# Minibinder mutations against a Kosakonia SMI1/KNR4 family protein

The target is an SMI1/KNR4 family protein from Kosakonia.

Target sequence: MNTSLLQTTLDAFKTTHHLTFPERYTRFLAAQRDATEITTPEGDAIYLYAHGDLLERNDTYAIQQVEPEYLLIGQDGDVGYFIHGKSGNETIYRQDLGALGALPMEPAAESIDQLLA

Starting binder sequence: SIFRRVLRALFSMFIEFFKDRDPEQAELLRRIRDGLEYDSPEHMEILERVKRDFREEKRREKREQQ

The predicted pose of the binder on its target:
Amino acid sequence: MNTSLLQTTLDAFKTTHHLTFPERYTRFLAAQRDATEITTPEGDAIYLYAHGDLLERNDTYAIQQVEPEYLLIGQDGDVGYFIHGKSGNETIYRQDLGALGALPMEPAAESIDQLLA
Amino acid sequence: SIFRRVLRALFSMFIEFFKDRDPEQAELLRRIRDGLEYDSPEHMEILERVKRDFREEKRREKREQQ
């Protein structure tokens, strides 16, 4: 188990972006070995990042510059999936990466556990 | 700009997706990405077409797995 790498990521998001992770999502990251692909009922594949990719993926899409309270946790092509990093709220949100800041975040699941179910 | 950064990232993702599936489209997208100093409306039209092509290809691959 390599919990120091996860903690390094959590600390970096707190220090750099002032974001904290909800408890269920943190537990998911701790149990995750590699990036996870899940399939929606519509048949679309959602790619959930491993903790080691989170900083790079969020920087690549400039997430915190447009939605400073959210972090990107996965994507299905051009559609991003997010958590809110200020509230402990477990809700997973969804939005078109090209529409961030212009359209409101849409609830997609009550938690990472529900998204995986 | 932030918008240009996001567009470059999206094109890069689509280039990677199409490079083994439709190399001609991937090369076109690469040239567009590298020249993203163009008029924004034309970039948006291309992005919308590429999004559609991406979804169609994923559906085709799903049907082939059945």
């Amino acid at each position: 188990m390599n919990t120091s790498l996860l903690q390094t990521t959590l600390d970096a998001f707190k220090t750099t972006h002032h974001l904290t992770f909800p408890e269920r999502y943190t537990r998911f990251l701790a149990a995750q070995r590699d990036a996870t692909e899940i399939t929606t009922p519509e048949g679309d594949a959602i790619y959930l990042y491993a903790h080691g990719d989170l900083l790079e993926r969020n920087d690549t899409y400039a997430i915190q510059q447009v939605e400073p309270e959210y972090l990107l946790i996965g994507q299905d092509g051009d559609v991003g999936y997010f958590i809110h990093g200020k509230s402990g709220n477990e809700t997973i949100y969804r939005q078109d990466l090209g529409a961030l800041g212009a359209l409101p975040m849409e609830p997609a699941a009550e938690s990472i556990d529900q998204l995986l179910a | 700009s932030i918008f240009r950064r996001v567009l470059r990232a999206l094109f890069s993702m689509f280039i990677e997706f199409f490079k083994d599936r439709d190399p001609e489209q991937a090369e076109l997208l690469r040239r567009i990405r590298d020249g993203l100093e163009y008029d924004s409306p034309e970039h948006m039209e291309i992005l919308e077409r590429v999004k559609r092509d991406f979804r169609e290809e994923k559906r085709r691959e799903k049907r082939e797995q059945q």

Every structure and binding outcome described here is computed rather than measured.

## Design 1: Phe54→Leu

Q: Phe54, in the binder's helix 3, rests on target Gly77. Does Phe54→Leu improve complementarity at the interface?

A: No, predicted binding worsens, and the starting design remains the running best. The variant cannot be placed reliably on the target. A flat ring may cover the exposed backbone of a glycine better than branched leucine does.

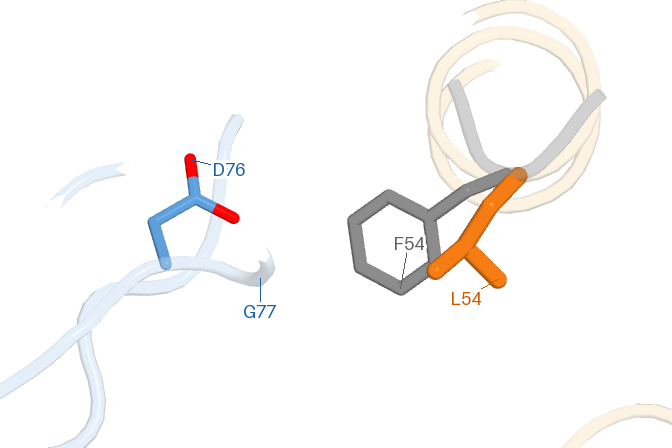
Phe54→Leu on the earlier design's pose, with the old side chain gray, the new one orange and target Asp76 and Gly77 blue. In every panel, a dashed line is a polar contact in that particular model; the description keeps to bonds found in a majority of the models.

## Design 2: Ala9→Ile

Q: Ala9, in the binder's helix 1, sits against target Tyr61. Should Ala9→Ile go into an affinity-maturation round?

A: No; it is predicted to undermine binding and is dropped. No dependable binding geometry emerges, perhaps because isoleucine is too bulky for the space beside Tyr61.

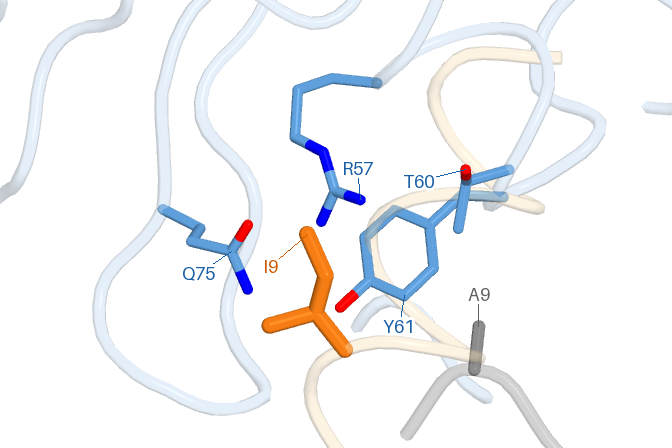
Ala9→Ile on the earlier pose, with target Arg57, Thr60, Tyr61 and Gln75.

## Design 3: Met13→Asp

Q: Binder Met13, in helix 1, touches target Gly77. If the Met13→Asp variant were built, would it beat the running best?

A: Most likely, yes. Predicted binding is far better, making this the running best. Asp13 forms a salt bridge with target Arg57, hydrogen-bonds to Tyr61 and Gln75, and lies against Tyr61. Elsewhere, binder Ile2 meets target Ala62, binder Phe14 meets Gly77, and the backbone of binder Ala9 hydrogen-bonds to Tyr61. The short carboxylate probably satisfies a polar cluster that methionine could not.

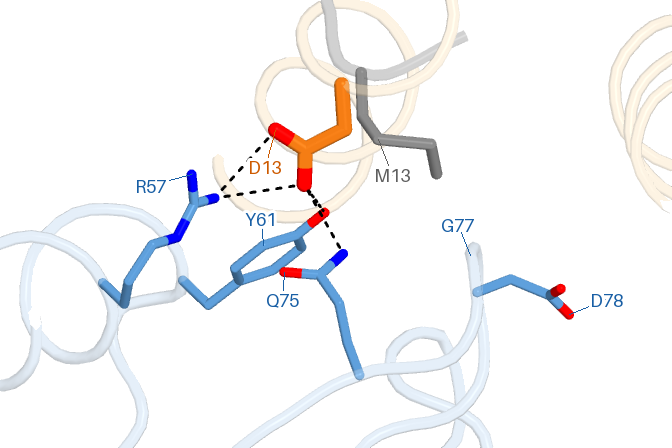
Met13→Asp, with target Arg57, Tyr61, Gln75, Gly77 and Asp78.

## Design 4: Phe54→Tyr

Q: Binder Phe54 now lies against target Asp76 and Gly77. Does the Phe54→Tyr variant bind less or more avidly than the running best?

A: More avidly, by prediction, so the mutation is kept. Tyr54 preserves that packing and adds hydrogen bonds to Asp76 and the Gly77 backbone. The likely advantage is a hydroxyl added without giving up the ring.

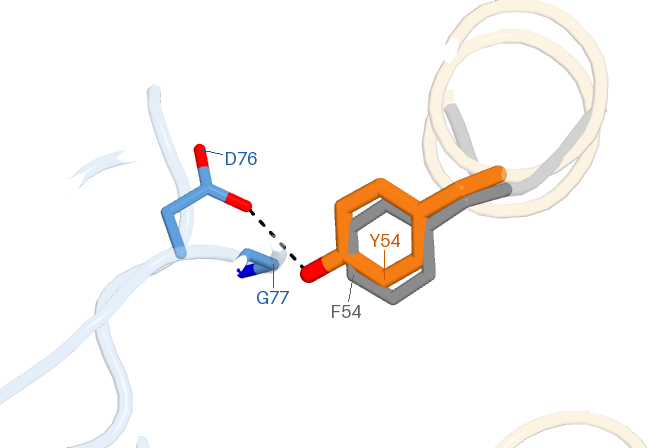
Phe54→Tyr beside target Asp76 and Gly77.

## Design 5: Gly35→Ser + Lys51→Ala

Q: Binder Gly35, in a loop, has no lasting target contact. Lys51, in helix 3, lies against target Asp78 and forms salt bridges with it and Asp96. True or false: with Gly35→Ser + Lys51→Ala, the binder no longer binds as well as the running best.

A: False; predicted binding improves, and both mutations carry forward. Ser35 stays off the interface, and Ala51 only grazes Asp78. Binder Lys62 gains contact with target Thr39, while Tyr54 loses its hydrogen bonds. Neither mutation can be credited alone, and the contacts do not explain the gain, but the Lys51 salt bridges appear dispensable.

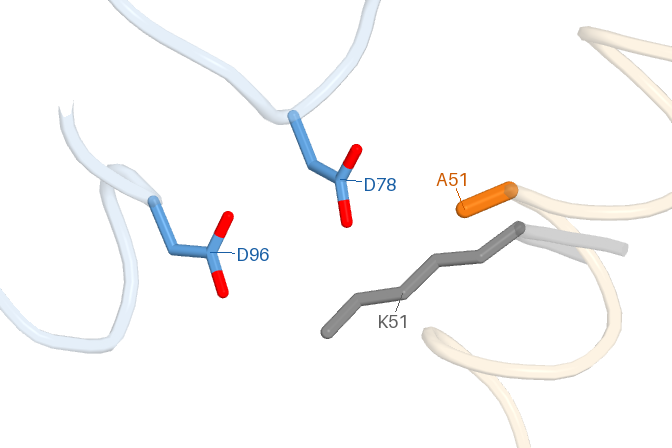
Lys51→Ala, with target Asp78 and Asp96.

## Design 6: Arg55→Pro + Arg59→Trp

Q: In binder helix 3, Arg55 forms salt bridges with target Asp76 and Asp78 and hydrogen-bonds to the Asp76 backbone. Binder Arg59 pairs with target Asp44. Does Arg55→Pro + Arg59→Trp improve complementarity?

A: No, predicted binding is far worse, and the pair is discarded. The modelled complex is too uncertain to read. Both mutations remove positive charge facing acidic residues, and proline may also distort the helix; their effects cannot be separated here.

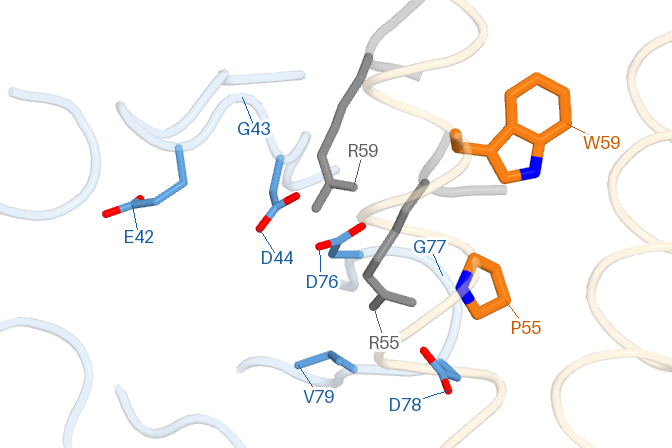
Arg55→Pro + Arg59→Trp on the earlier pose, with target residues including Asp44, Asp76 and Asp78.

## Design 7: Leu10→Ala

Q: Binder Leu10, in helix 1, nestles among target Tyr61, Asp78 and Leu97. Should Leu10→Ala go into affinity maturation?

A: No; it is predicted to undermine binding severely and is left out. The binder's placement becomes uncertain. Alanine's methyl group probably cannot fill the space that leucine occupies.

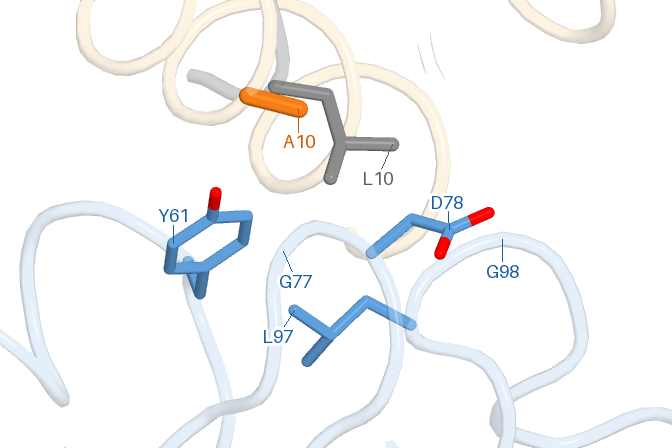
Leu10→Ala on the earlier pose, with target residues including Tyr61, Asp78 and Leu97.

## Design 8: Lys58→Phe

Q: Binder Lys58, in helix 3, forms a salt bridge with target Glu37. Assuming the Lys58→Phe variant were built, would it beat the running best?

A: Probably not; it is predicted to fall far short and is set aside. No trustworthy complex results. Phenylalanine cannot supply the charge and presumably leaves a nonpolar ring facing the glutamate.

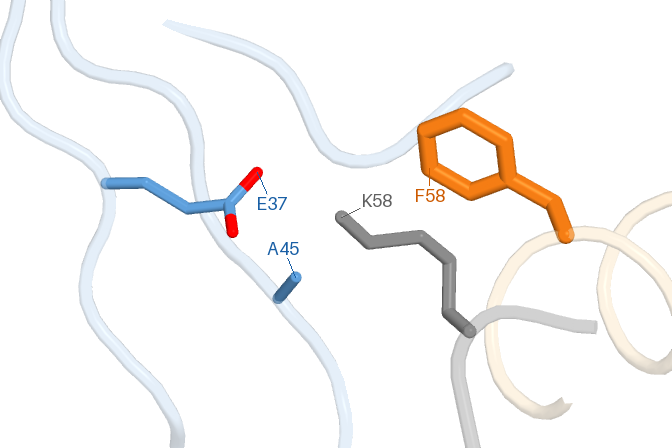
Lys58→Phe on the earlier pose, with target Glu37 and Ala45.

## Design 9: Lys62→Arg

Q: Binder Lys62, late in helix 3, leans on target Thr39. Would you expect the Lys62→Arg variant to bind less or more avidly than the running best?

A: About equally avidly in the prediction, so lysine stays. Arg62 also leans on Thr39, suggesting that either long, positive side chain serves.

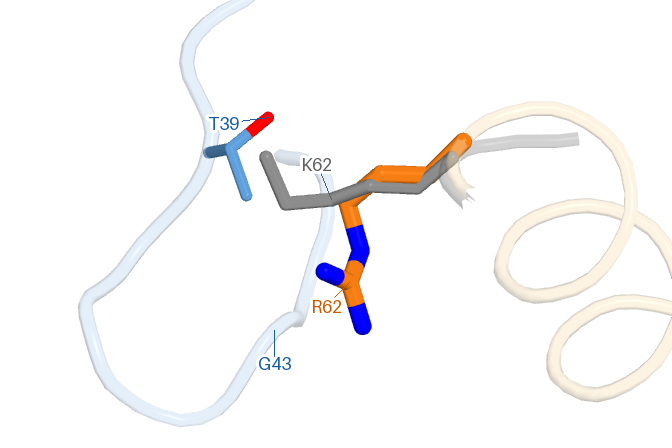
Lys62→Arg near target Thr39 and Gly43.

## Design 10: Arg55→Ala

Q: Binder Arg55 engages the carboxylates of target Asp76 and Asp78, plus the Asp76 backbone. True or false: with Arg55→Ala, binding falls below that of the running best.

A: True; predicted binding is much weaker, and arginine is retained. The variant has no convincing docked position. Because alanine suits helices, the loss points to the arginine side chain itself, whose charged tip can bridge neighbouring acids.

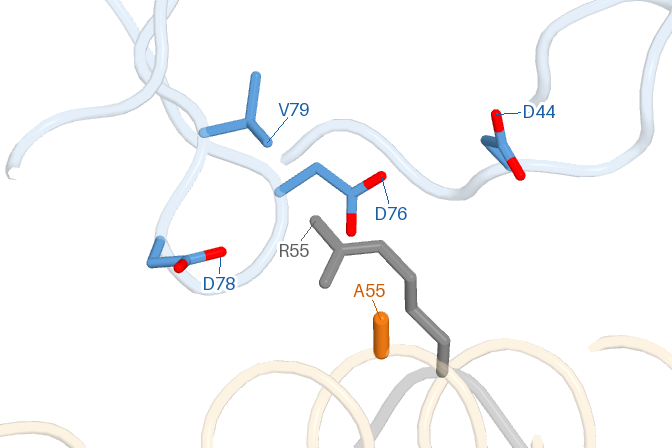
Arg55→Ala, with target Asp44, Asp76, Asp78 and Val79.

## Design 11: Ala9→Leu + Tyr54→His

Q: Binder Ala9 touches target Thr60 and Tyr61, with a backbone hydrogen bond to the latter. Binder Tyr54 covers target Asp76 and Gly77. Does Ala9→Leu + Tyr54→His improve the fit?

A: No, modelled binding worsens greatly, and neither is kept. New contacts cannot be assigned with confidence. Crowding at position 9 would agree with the isoleucine result, but histidine's smaller, more polar ring may also contribute.

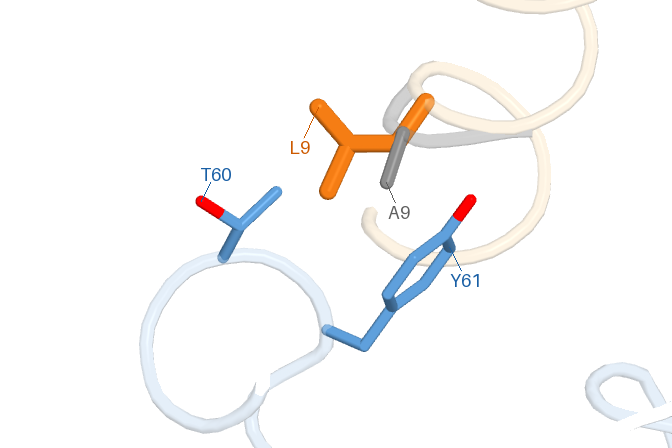
Ala9→Leu beside target Thr60 and Tyr61.

## Design 12: Leu10→Pro

Q: Binder Leu10 still contacts target Tyr61, Asp78 and Leu97. Does Leu10→Pro belong in an affinity-maturation round?

A: No; computed binding drops sharply, so leucine stays. The prediction settles on no reliable arrangement. Like alanine, proline probably sacrifices leucine's packing, and its lack of a backbone amide hydrogen may also disrupt helix 1.

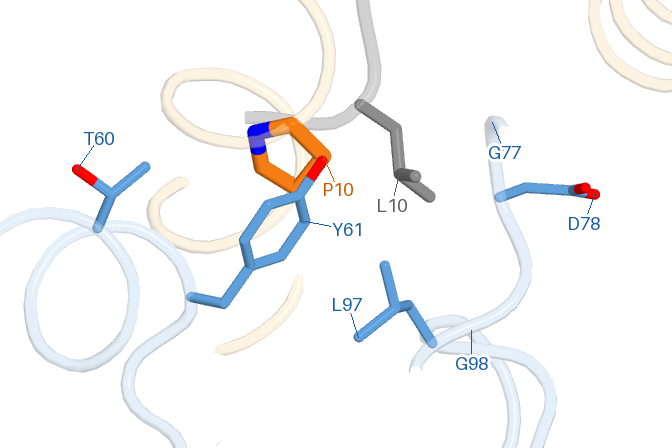
Leu10→Pro on the earlier pose, with target residues including Tyr61, Asp78 and Leu97.

## Design 13: Tyr38→Val

Q: Binder Tyr38 lies in a loop without persistent target contact. If built, would the Tyr38→Val variant outdo the running best?

A: Most likely, yes; predicted binding improves, and it becomes the running best. Val38 also stays off the interface, though binder Lys62 now hydrogen-bonds to target Thr39. The effect may be indirect, since no contact at position 38 explains it.

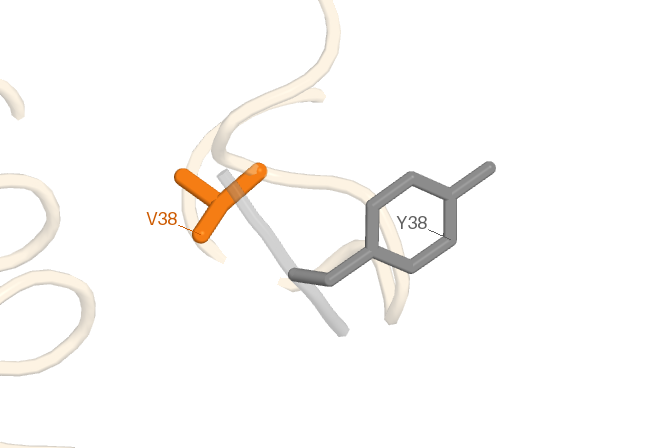
Tyr38→Val, with the old binder laid onto the new pose and no target residue close enough to draw.

## Design 14: Ala9→Val + Tyr54→His

Q: Binder Ala9 sits against target Thr60 and Tyr61, its backbone bonded to Tyr61, while binder Tyr54 rests on Gly77. Does the Ala9→Val + Tyr54→His variant bind less or more avidly than the running best?

A: Far less avidly, by prediction, and both are dropped. Val9 still touches Thr60 and Tyr61 but lacks the backbone hydrogen bond, and His54 scarcely reaches Gly77. Binder Asp13 loses its bond to target Gln75. Binder Arg5 trades its salt bridge with target Asp59 for a hydrogen bond to the Thr60 backbone, and binder Val6 meets target Leu97. Valine may displace helix 1, but neither mutation is tested alone.

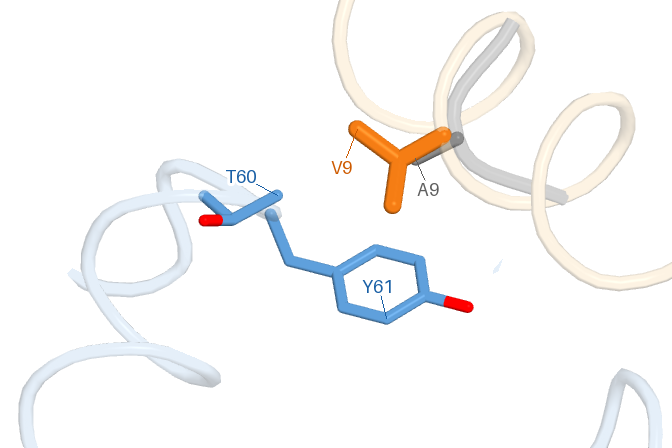
Ala9→Val beside target Thr60 and Tyr61.

## Design 15: Val6→Ser

Q: Binder Val6, in helix 1, presses against target Tyr61. True or false: with Val6→Ser, the binder no longer matches the running best.

A: True; it is expected to bind far less well, so valine remains. Its position on the target is unresolved. Small, polar serine is probably a poor partner for the aromatic ring.

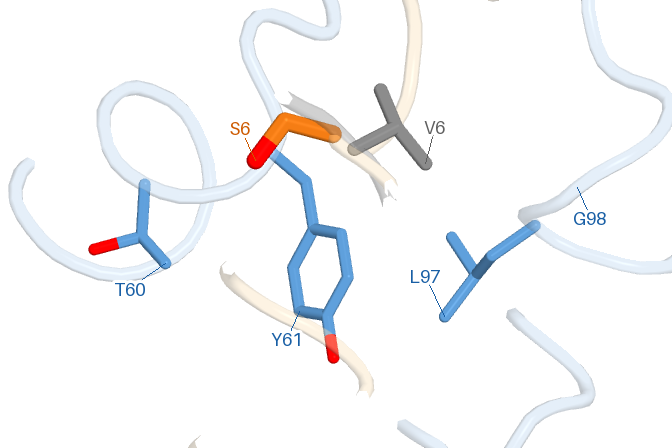
Val6→Ser on the earlier pose, with target Thr60, Tyr61, Leu97 and Gly98.

## Design 16: Ala51→His

Q: Binder Ala51 just brushes target Asp78. Does Ala51→His improve complementarity?

A: No, predicted binding is far worse, and alanine stays. His51 lies against Asp78 and hydrogen-bonds to it. However, binder Arg55 loses its salt bridge to Asp78 and its bond to the Asp76 backbone, and binder Ala9 loses its bond to Tyr61. Histidine seems to gain its contact at the expense of more valuable ones.

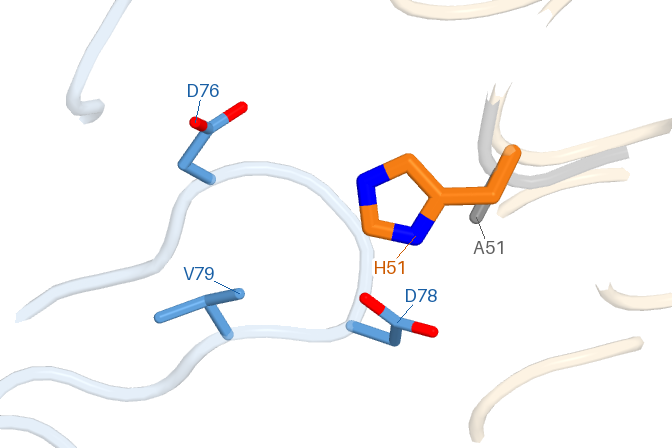
Ala51→His, with target Asp76, Asp78 and Val79.

## Design 17: Arg5→Phe + Lys62→Val

Q: Binder Arg5, in helix 1, forms a salt bridge with target Asp59, hydrogen-bonds to its backbone and touches Ala62. Binder Lys62 hydrogen-bonds to target Thr39. Should Arg5→Phe + Lys62→Val go into affinity maturation?

A: No; the pair is predicted to weaken binding greatly and is not adopted. Phe5 lies across target Thr60, Tyr61 and Ala62, Val62 only skims Thr39 and Gly43, and binder Ala9 loses its backbone bond to Tyr61. Nonpolar packing apparently fails to replace the polar links, though each mutation's share is unknown.

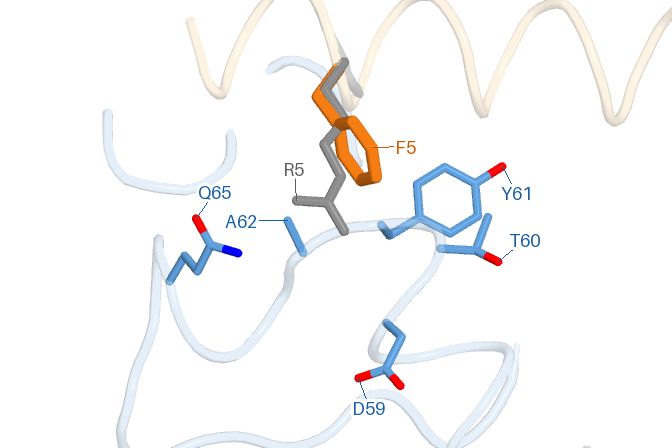
Arg5→Phe, with target Asp59, Thr60, Tyr61, Ala62 and Gln65.

## The overall best and what the target wants

Design 13 ranks highest, carrying Met13→Asp + Gly35→Ser + Tyr38→Val + Lys51→Ala + Phe54→Tyr. Its interface is confidently modelled, and its predicted binding is far better than the starting design's.

Final sequence: SIFRRVLRALFSDFIEFFKDRDPEQAELLRRIRDSLEVDSPEHMEILERVARDYREEKRREKREQQ

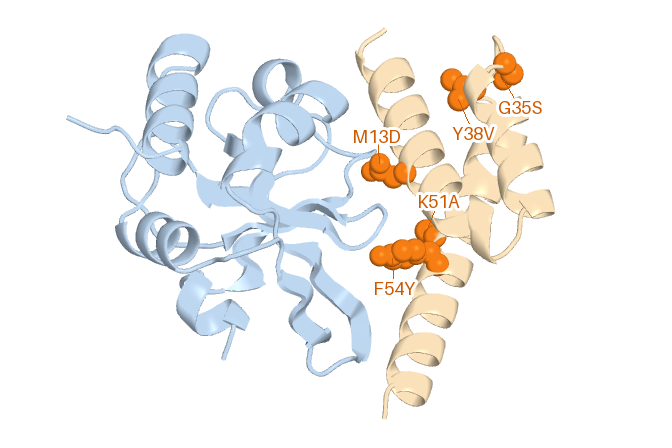
The final complex, with the target pale blue, the binder pale orange and side chains that differ from the start as orange spheres.

On binder helix 1, the predictions favor aspartate at 13, facing target Arg57, Tyr61 and Gln75. Around Tyr61 they favor closely fitted nonpolar side chains: valine at 6, small alanine at 9 and leucine at 10. Arginine at 5 complements target Asp59, although it is changed only alongside another mutation.

On helix 3, they favor tyrosine at 54 over target Gly77, and positive charge facing the target's acids: Arg55 for Asp76 and Asp78, Lys58 for Glu37 and, less certainly, Arg59 for Asp44. Lysine or arginine serves at 62.

The predictions argue against enlarging position 9, shrinking the nonpolar side chains at 6 and 10, removing the charges at 55 and 58, or putting proline in either helix. They also favor alanine over histidine at 51, where an added hydrogen bond appears to cost Arg55 part of its hold on the target.